# Editing a minibinder against a methionine sulfoxide reductase

The target was an animal peptide-methionine (R)-S-oxide reductase, an enzyme that repairs oxidized methionine in proteins.

Target sequence: MWPAFSKVSRLFTWVTLPFCLFSFLSVQVSASVQLQEGTCKQLGNCKMSFDKEELKKRLTPIQYEVTQEKGTEKPFTGELNDEMREGMYKCVVCGAQLFKSETKFDAGCGWPSFYDQVDEAAVTMTEDNSYGMVRTETTCAKCGAHLGHVFDDGPKPTGQRYCINSASLKFDPKSSKKGEEPKSEL

Starting binder, a helical design of 70 residues: QKEERKKRKEKEMKKQLRELKKLYRKYKKSGGKDEETEEEIEELEAVGEEAFPHNMMKEFEKVRDEVENE

A model of the two together, with the target as the first chain:
């Protein structure tokens, strides 16, 4: 069950409660945006963690800055912004599957945008109060890498826009033969 | 409800543009030499473009032009 009842459901639910037989029970219609108390790094319960020096060795400076220091790549500079092939977008740090190409859309912003995560447990969502704004940060649920933010101005069916740094992702194309390694360095 | 949410987003966007205008003025006053202010500008521009897609580039240009013509 979700953590203790809070105002989170009011912030991110756009649906009325279903009222069939369950009108006598409070049936929470959970949007896919559910705020957590903290990232897995903040809570100390990440399923995978990595040595800082190992990450600096294998991640580029921008990948490290984004995923480990909550940086944001400059808009329109990420190689995956214009990526149109079918495939899977994975966490560049731990390889967890995060977004499918089928949910990618052109949001008119300078970053890859998705209207849904690969499953309900792929990303963790936390409140971000930086820069005088209230945003919802998305992090990899497995390792805590910073990915970007999610907004409620996205398209149907979800109404969500996951605005994600290219530098937090590694693309695994489906169009290559099964079992071949993707060329995602660009 | 939808109309109220749109008004709140528009109000927040205007707030971000006002803060950015202050930074542009500060940067201009330094003769374009204040690297800390330049970094703050870049960060705030990125935040705005992320949060308000489609039209923020035009809004940034408009605000920069206003400051330049002061």
């Amino acid at each position: 069950m979700w953590p203790a009842f809070s105002k989170v459901s009011r912030l991110f639910t756009w649906v009325t409660l279903p009222f069939c037989l369950f009108s006598f029970l409070s049936v929470q219609v959970s949007a896919s945006v559910q705020l957590q108390e903290g990232t897995c790094k903040q809570l100390g319960n990440c399923k995978m963690s990595f040595d800082k020096e190992e990450l600096k060795k294998r991640l580029t400076p921008i990948q490290y800055e984004v995923t480990q220091e909550k940086g944001t790549e400059k808009p329109f500079t990420g190689e995956l912004n214009d990526e149109m092939r079918e495939g899977m977008y994975k966490c560049v740090v731990c390889g967890a599957q995060l977004f499918k190409s089928e949910t990618k859309f052109d949001a008119g912003c300078g970053w890859p945008s998705f209207y849904d995560q690969v499953d309900e447990a792929a990303v963790t969502m936390t409140e971000d109060n930086s820069y005088g704004m209230v945003r919802t940060e998305t992090t990899c649920a497995k390792c805590g890498a910073h990915l970007g933010h999610v907004f409620d101005d996205g398209p149907k069916p979800t109404g969500q826009r996951y605005c994600i740094n290219s530098a937090s992702l590694k693309f695994d194309p489906k169009s290559s033969k099964k079992g071949e390694e993707p060329k995602s360095e660009l | 409800q939808k109309e109220e949410r749109k008004k709140r987003k528009e109000k927040e966007m205007k707030k971000q543009l006002r803060e950015l205008k202050k930074l542009y003025r500060k940067y201009k006053k330094s003769g374009g030499k204040d690297e800390e202010t330049e970094e703050e500008i870049e960060e705030l521009e990125a935040v705005g473009e992320e949060a308000f897609p489609h039209n923020m580039m035009k809004e940034f240009e408009k605000v920069r032009d206003e400051v330049e013509n002061e």

The site consisted of strands carrying target Arg135, His149, Phe151, Arg161 and Cys163, with loops contributing Trp111, Tyr131, Met133 and Asp152. It thus mixed aromatic and sulfur-containing side chains with charged ones. The starting binder met it with its first two helices and the loop after helix 2.

All structures and effects on binding described here came from computational prediction, with no laboratory measurement. Each design was built from, and compared with, the best one so far, called the reference.

Design 1. The modeled complex suggested that changing Glu12 to Asn, Leu44 to Phe and His54 to Tyr loosened binding. Phe44 on helix 2 settled against target Tyr131, but Asn12 made no lasting contact and Tyr54 lacked the histidine's hydrogen bond to the backbone of target Ala107. Binder Gln16 also lost its bond to the target Tyr131 backbone. These polar losses may have outweighed the added packing.

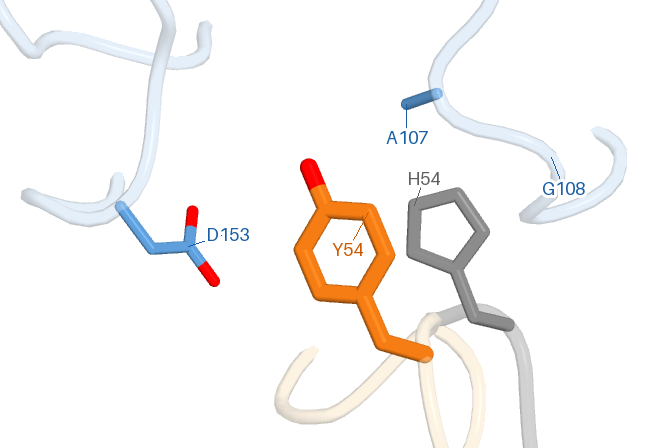
His54 to Tyr near target Ala107, Gly108 and Asp153, with the old side chain gray, the new one orange and target residues blue. Only one of the repeated predictions is pictured each time, with dashes for its possible hydrogen bonds; the description keeps to bonds found in a majority of the models.

Design 2. For Glu43 to Asp, Glu50 to Leu and Phe52 to Met, the model expected binding to fall sharply. In the reference, Glu50 on helix 2 formed a salt bridge with target Arg135 and a hydrogen bond with His149, while lying against Trp111, Phe151 and Cys163. Binder Glu43 hydrogen-bonded to target Tyr131, and Phe52 rested on target Met133. Leucine cannot supply glutamate's polar bonds, a plausible cause, but the variant could not be placed reliably.

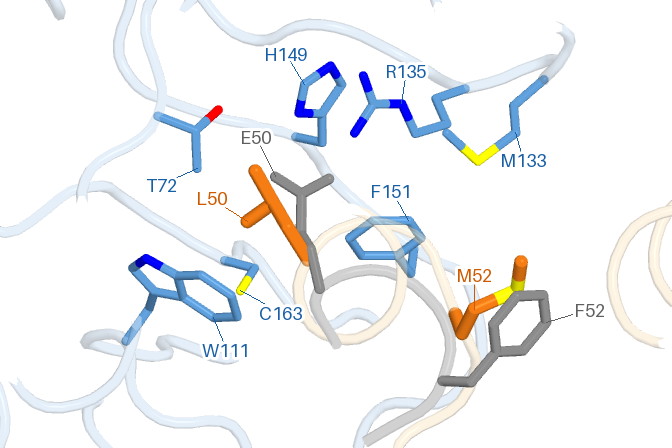
Glu50 to Leu and Phe52 to Met, with target Trp111, Met133, Arg135 and His149.

Design 3. The binder was changed from Glu49 to Lys and Glu50 to Pro, and what followed was a large predicted impairment of binding. No trustworthy pose emerged. Glu49 had leaned on target Pro75 and Trp111. Proline removed the neighboring carboxylate and, having no backbone amide hydrogen, may also have distorted the end of helix 2.

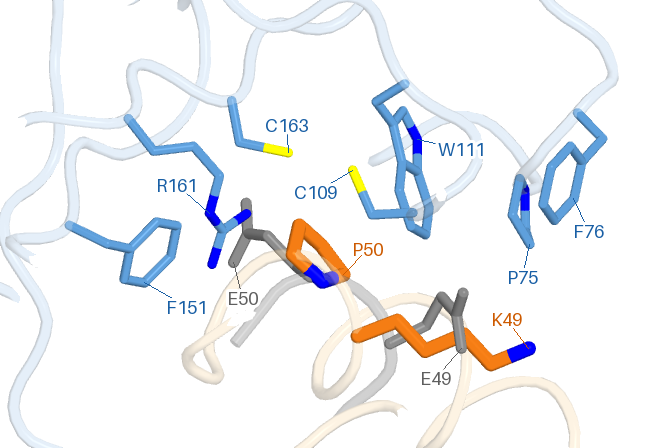
Glu50 to Pro and Glu49 to Lys, with target Pro75, Trp111, Phe151 and Arg161.

Design 4. Carrying Ala46 to Pro and Pro53 to His, the binder was predicted to bind far less well than the reference. Ala46 had touched target Trp111, and Pro53 had sat against target Cys109 and Arg161. The new arrangement was uncertain, but adding a proline within a helix and removing one from a loop could each have altered the binding surface.

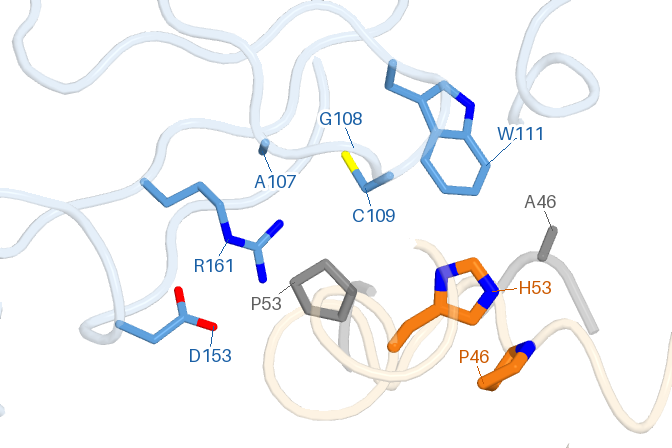
Pro53 to His and Ala46 to Pro, with target Cys109, Trp111 and Arg161.

Design 5. Owing to Lys9 to Asp and Glu50 to Lys, the modeled complex weakened greatly. Both edits reversed a charge in a salt bridge: Lys9 on helix 1 had paired with target Asp152, and Glu50 with target Arg135. Repulsion was a reasonable explanation, though there was no dependable structure to check it against.

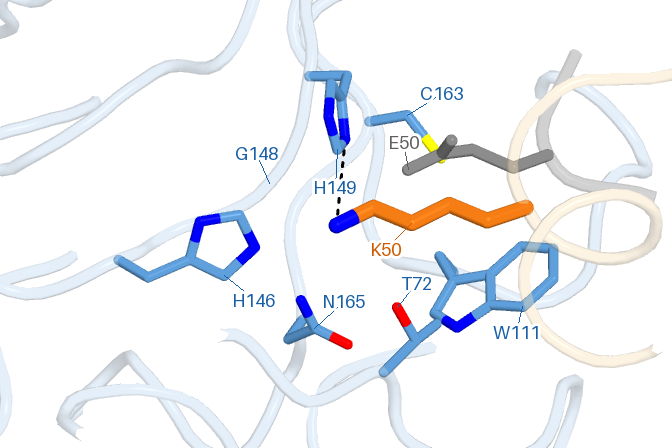
Glu50 to Lys, with target Thr72, Trp111, His149 and Cys163.

Design 6. The modeled complex suggested that Glu19 to Met and Ala46 to Tyr tightened binding. Where alanine had reached only target Trp111, the tyrosine ring also spread over Thr72, Lys74 and Pro75. Met19 on helix 1 merely brushed target Tyr131 and Gly132, so Tyr46 seemed the likelier contributor, although neither was tested alone. Binder Arg5 lost its salt bridge to target Asp152. This design became the reference.

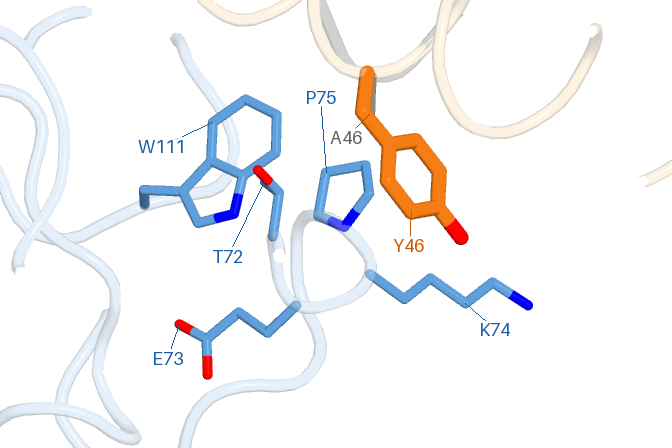
Ala46 to Tyr, with target Thr72, Lys74, Pro75 and Trp111.

Design 7. For Ala51 to Met, Phe52 to Met and His54 to Tyr, the model expected a steep fall in binding. Met51 added contacts with target Arg135 and Arg161, but the following loop let go of target Met133 and Ala107. Binder Gln16 also lost its hydrogen bond to the target Tyr131 backbone. Extra bulk at the end of helix 2 apparently did not compensate.

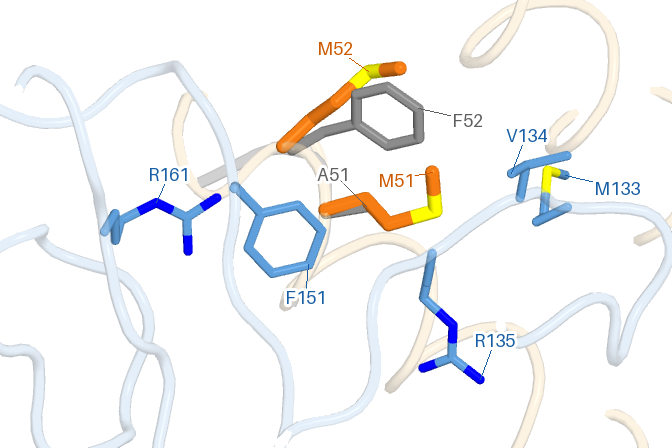
Ala51 to Met and Phe52 to Met, with target Met133, Arg135, Phe151 and Arg161.

Design 8. The edits were Gln16 to Glu, Glu43 to Ile and Pro53 to Glu, and severe impairment of predicted binding followed. The model found no convincing placement. Gln16 and Glu43 had both hydrogen-bonded to target Tyr131. Charged glutamate cannot donate a hydrogen bond as glutamine does, isoleucine has no polar side-chain group, and losing Pro53 may have slackened the loop.

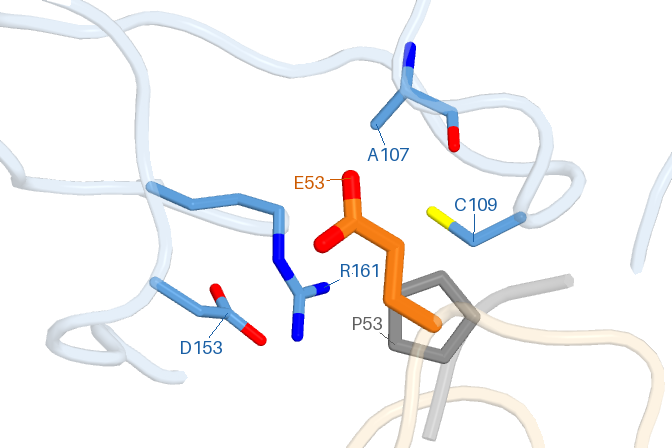
Pro53 to Glu, with target Ala107, Cys109, Asp153 and Arg161.

Design 9. Carrying Glu43 to Lys, Leu44 to Tyr and Phe60 to Ile, the binder improved in predicted binding. Lys43 gave up the hydrogen bond to target Tyr131 but still lay against it, now joined by Tyr44, where leucine had only grazed it. On helix 3, Ile60 stayed off the target while Met57 gained contact with target Phe76. Broader packing may have outweighed the lost bond, and all three edits passed into the new reference.

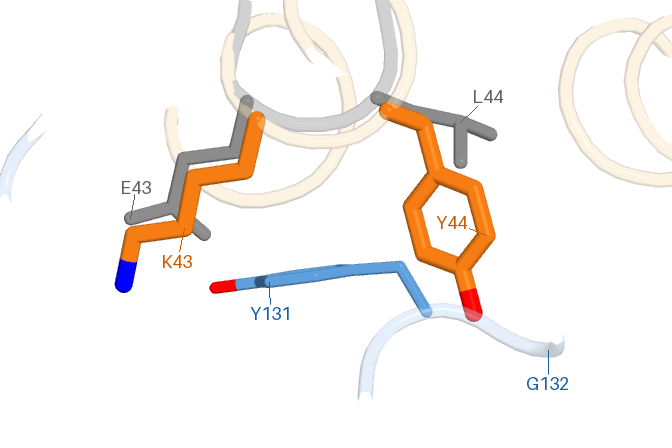
Glu43 to Lys and Leu44 to Tyr, with target Tyr131 and Gly132.

Design 10. With Glu12 to Ile, Val47 to Ile and Pro53 to Tyr, the modeled complex weakened greatly. Ile12 packed against target Met133, and Ile47 kept valine's partners. Tyr53 exchanged target Cys109 for Ala107 and hydrogen-bonded to Arg161, while binder Arg5 regained its salt bridge. However, binder Ala51 and Met57 lost their packing on target Met133 and Phe76, respectively. This mixed picture did not readily explain so large a drop.

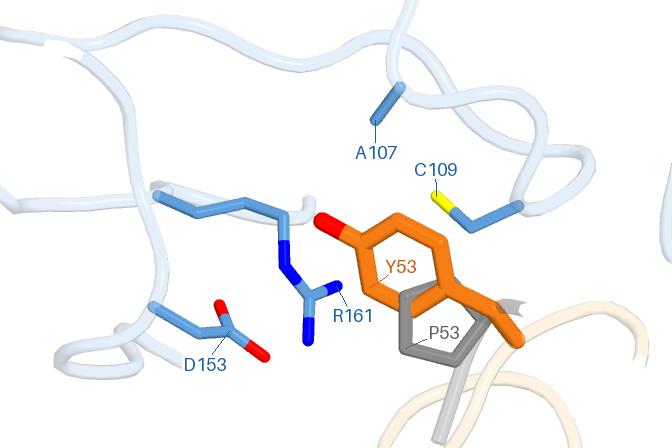
Pro53 to Tyr, with target Ala107, Cys109, Asp153 and Arg161.

Design 11. The modeled complex suggested that Arg5 to Met and Glu50 to Leu loosened binding drastically. Position 5 only skimmed target Asp152 before and after. Leu50 retained packing against target Trp111, Phe151 and Cys163, and the backbone hydrogen bond to Arg161, but lost the polar links to Arg135 and His149. Contacts with target Thr72 and Phe76 also went. Filling this pocket with a nonpolar side chain appeared insufficient.

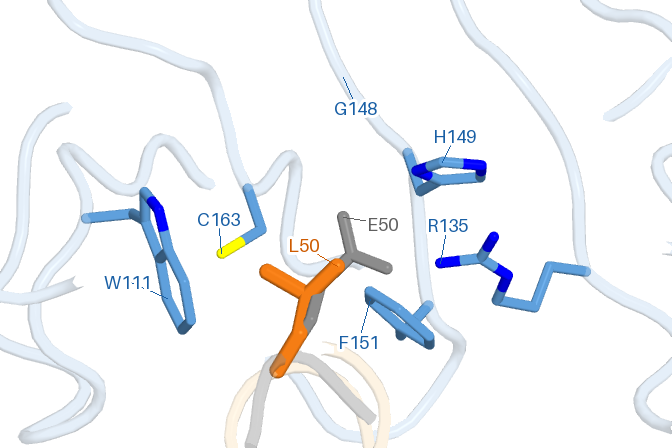
Glu50 to Leu, with target Trp111, Arg135, His149 and Phe151.

Design 12. For Glu50 to Lys and Phe52 to Tyr, the model expected binding to fall a long way. The binder's position was unresolved. Lysine would have brought positive charge toward target Arg135, and tyrosine a hydroxyl toward nonpolar Met133, either of which might have been unfavorable.

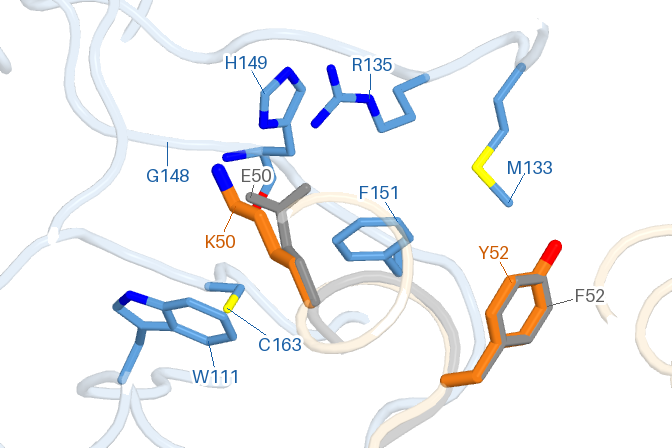
Glu50 to Lys and Phe52 to Tyr laid onto the earlier design's pose, with target Met133, Arg135 and His149.

Design 13. The binder received Lys15 to Arg, Lys26 to Glu and Glu49 to Ile, and what followed was enhanced predicted binding. The contacts did not show why: position 15 still skimmed target Gly132, position 26 remained off the interface, and position 49 still lay on target Trp111. Isoleucine may suit that aromatic surface better than a charged glutamate does. This design became the reference.

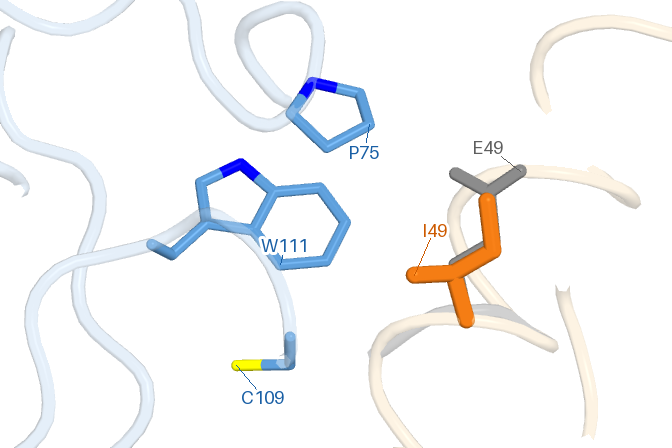
Glu49 to Ile, with target Pro75, Cys109 and Trp111.

Design 14. Carrying Arg15 to Tyr, Gln16 to Ile and Met57 to Phe, the binder was about unchanged in predicted binding. Ile16 kept contact with target Met133 but lost hydrogen bonds to the backbone of Tyr131 and Gly132. Binder Tyr15 packed on those same residues, Glu12 bonded to the target Val134 backbone, and Phe57 stayed on target Phe76. Gains and losses seemed to cancel, and the reference was kept.

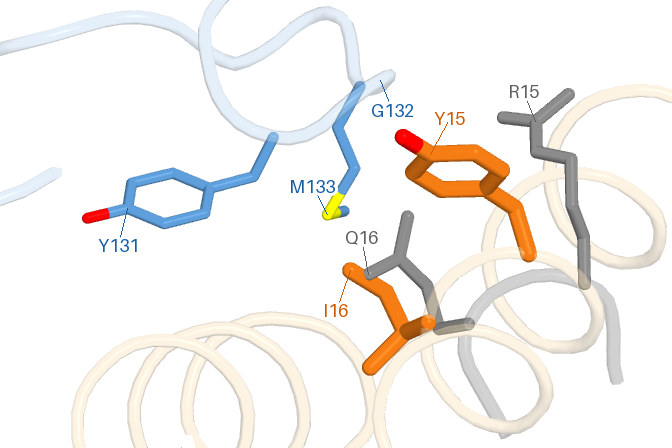
Gln16 to Ile and Arg15 to Tyr, with target Tyr131, Gly132 and Met133.

Design 15. Owing to Glu50 to Lys and Pro53 to Ser, the modeled complex weakened. Lys50 hydrogen-bonded to target Thr72 and His149, but its positive charge sat close to Arg135, formerly a salt-bridge partner. Ser53 traded proline's packing for a hydrogen bond to target Arg161. The new bonds may have softened the loss, which was smaller than in the other Lys50 designs.

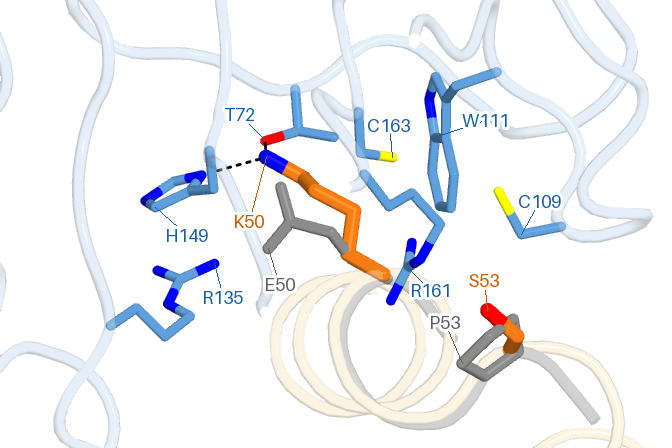
Glu50 to Lys and Pro53 to Ser, with target Thr72, Arg135, His149 and Arg161.

Design 16. The modeled complex suggested that Arg5 to Ala, Lys9 to Leu and Val47 to Leu loosened binding. Arg5 and Lys9 had both paired with target Asp152, and their neutral replacements made no stable contact. Leu47 kept valine's partners, though binder Gln16 slipped off target Met133. Lost charge pairing on helix 1 was a likely cause.

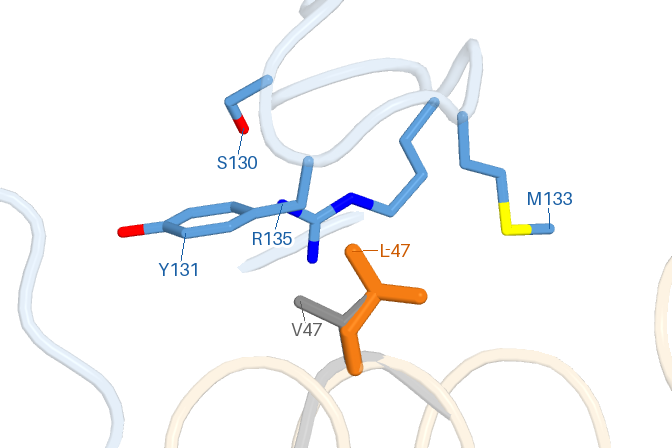
Val47 to Leu, with target Tyr131, Met133 and Arg135.

Design 17. For Gln16 to Met, Glu50 to Arg and Pro53 to Leu, the model expected binding to fall heavily. Arg50 reached target Thr72 but lost Arg135 and His149, and Met16 lacked glutamine's hydrogen bonds, while Leu53 kept proline's partners. The binder shifted, picking up target Trp2 and Phe12 as its Ile49 left target Trp111 and its Met57 left target Phe76. A long, positive side chain probably fitted the glutamate's pocket poorly.

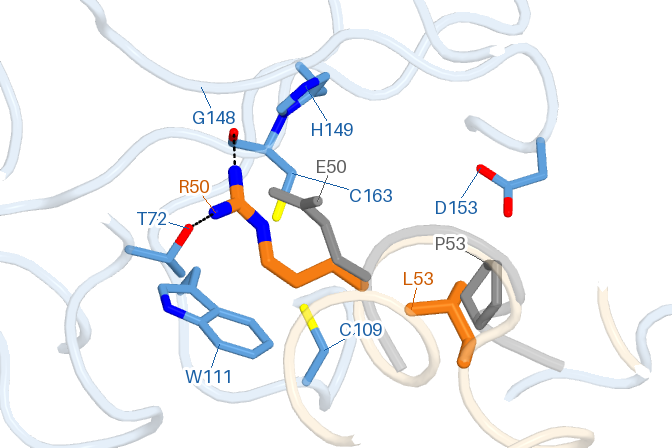
Glu50 to Arg and Pro53 to Leu, with the old binder laid onto the new pose, near target Thr72, Cys109, Trp111 and Cys163.

Design 13 was the best overall, predicted to bind far better than the start. It combined Glu19 to Met and Ala46 to Tyr from design 6; Glu43 to Lys, Leu44 to Tyr and Phe60 to Ile from design 9; and its own Lys15 to Arg, Lys26 to Glu and Glu49 to Ile.

Final sequence: QKEERKKRKEKEMKRQLRMLKKLYREYKKSGGKDEETEEEIEKYEYVGIEAFPHNMMKEIEKVRDEVENE

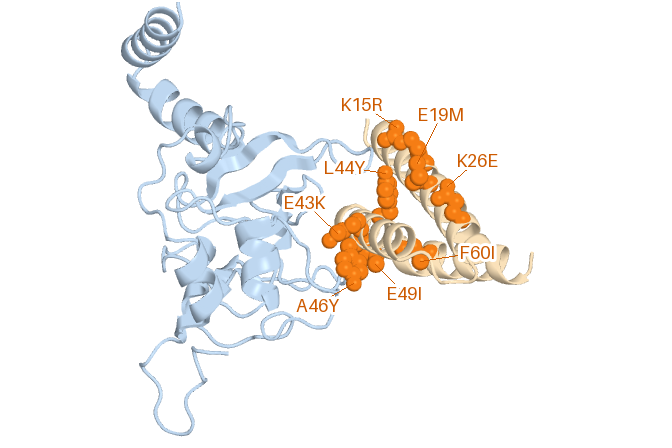
The final complex, with the target pale blue, the binder pale orange and side chains that differ from the start as orange spheres.

Because every design combined edits, preferences at single positions remained inferences. Most clearly, the predictions favored glutamate at binder position 50, paired with target Arg135 and His149. Around it, they favored aromatic and nonpolar packing from helix 2: Tyr46 and Ile49 on target Trp111, Tyr44 and Val47 on target Tyr131, and a small Ala51 against target Met133 and Phe151. The hydrogen bond from binder position 43 appeared dispensable.

On helix 1, the predictions favored positive side chains at 5 and 9, facing target Asp152, and Gln16 bonded to the target backbone, though isoleucine there was tolerated alongside other edits. Methionine or phenylalanine at 57 covered target Phe76. They disfavored leucine, proline or positive charge at 50, new prolines in helix 2, and every combination that altered the binder's loop of Phe52, Pro53 and His54.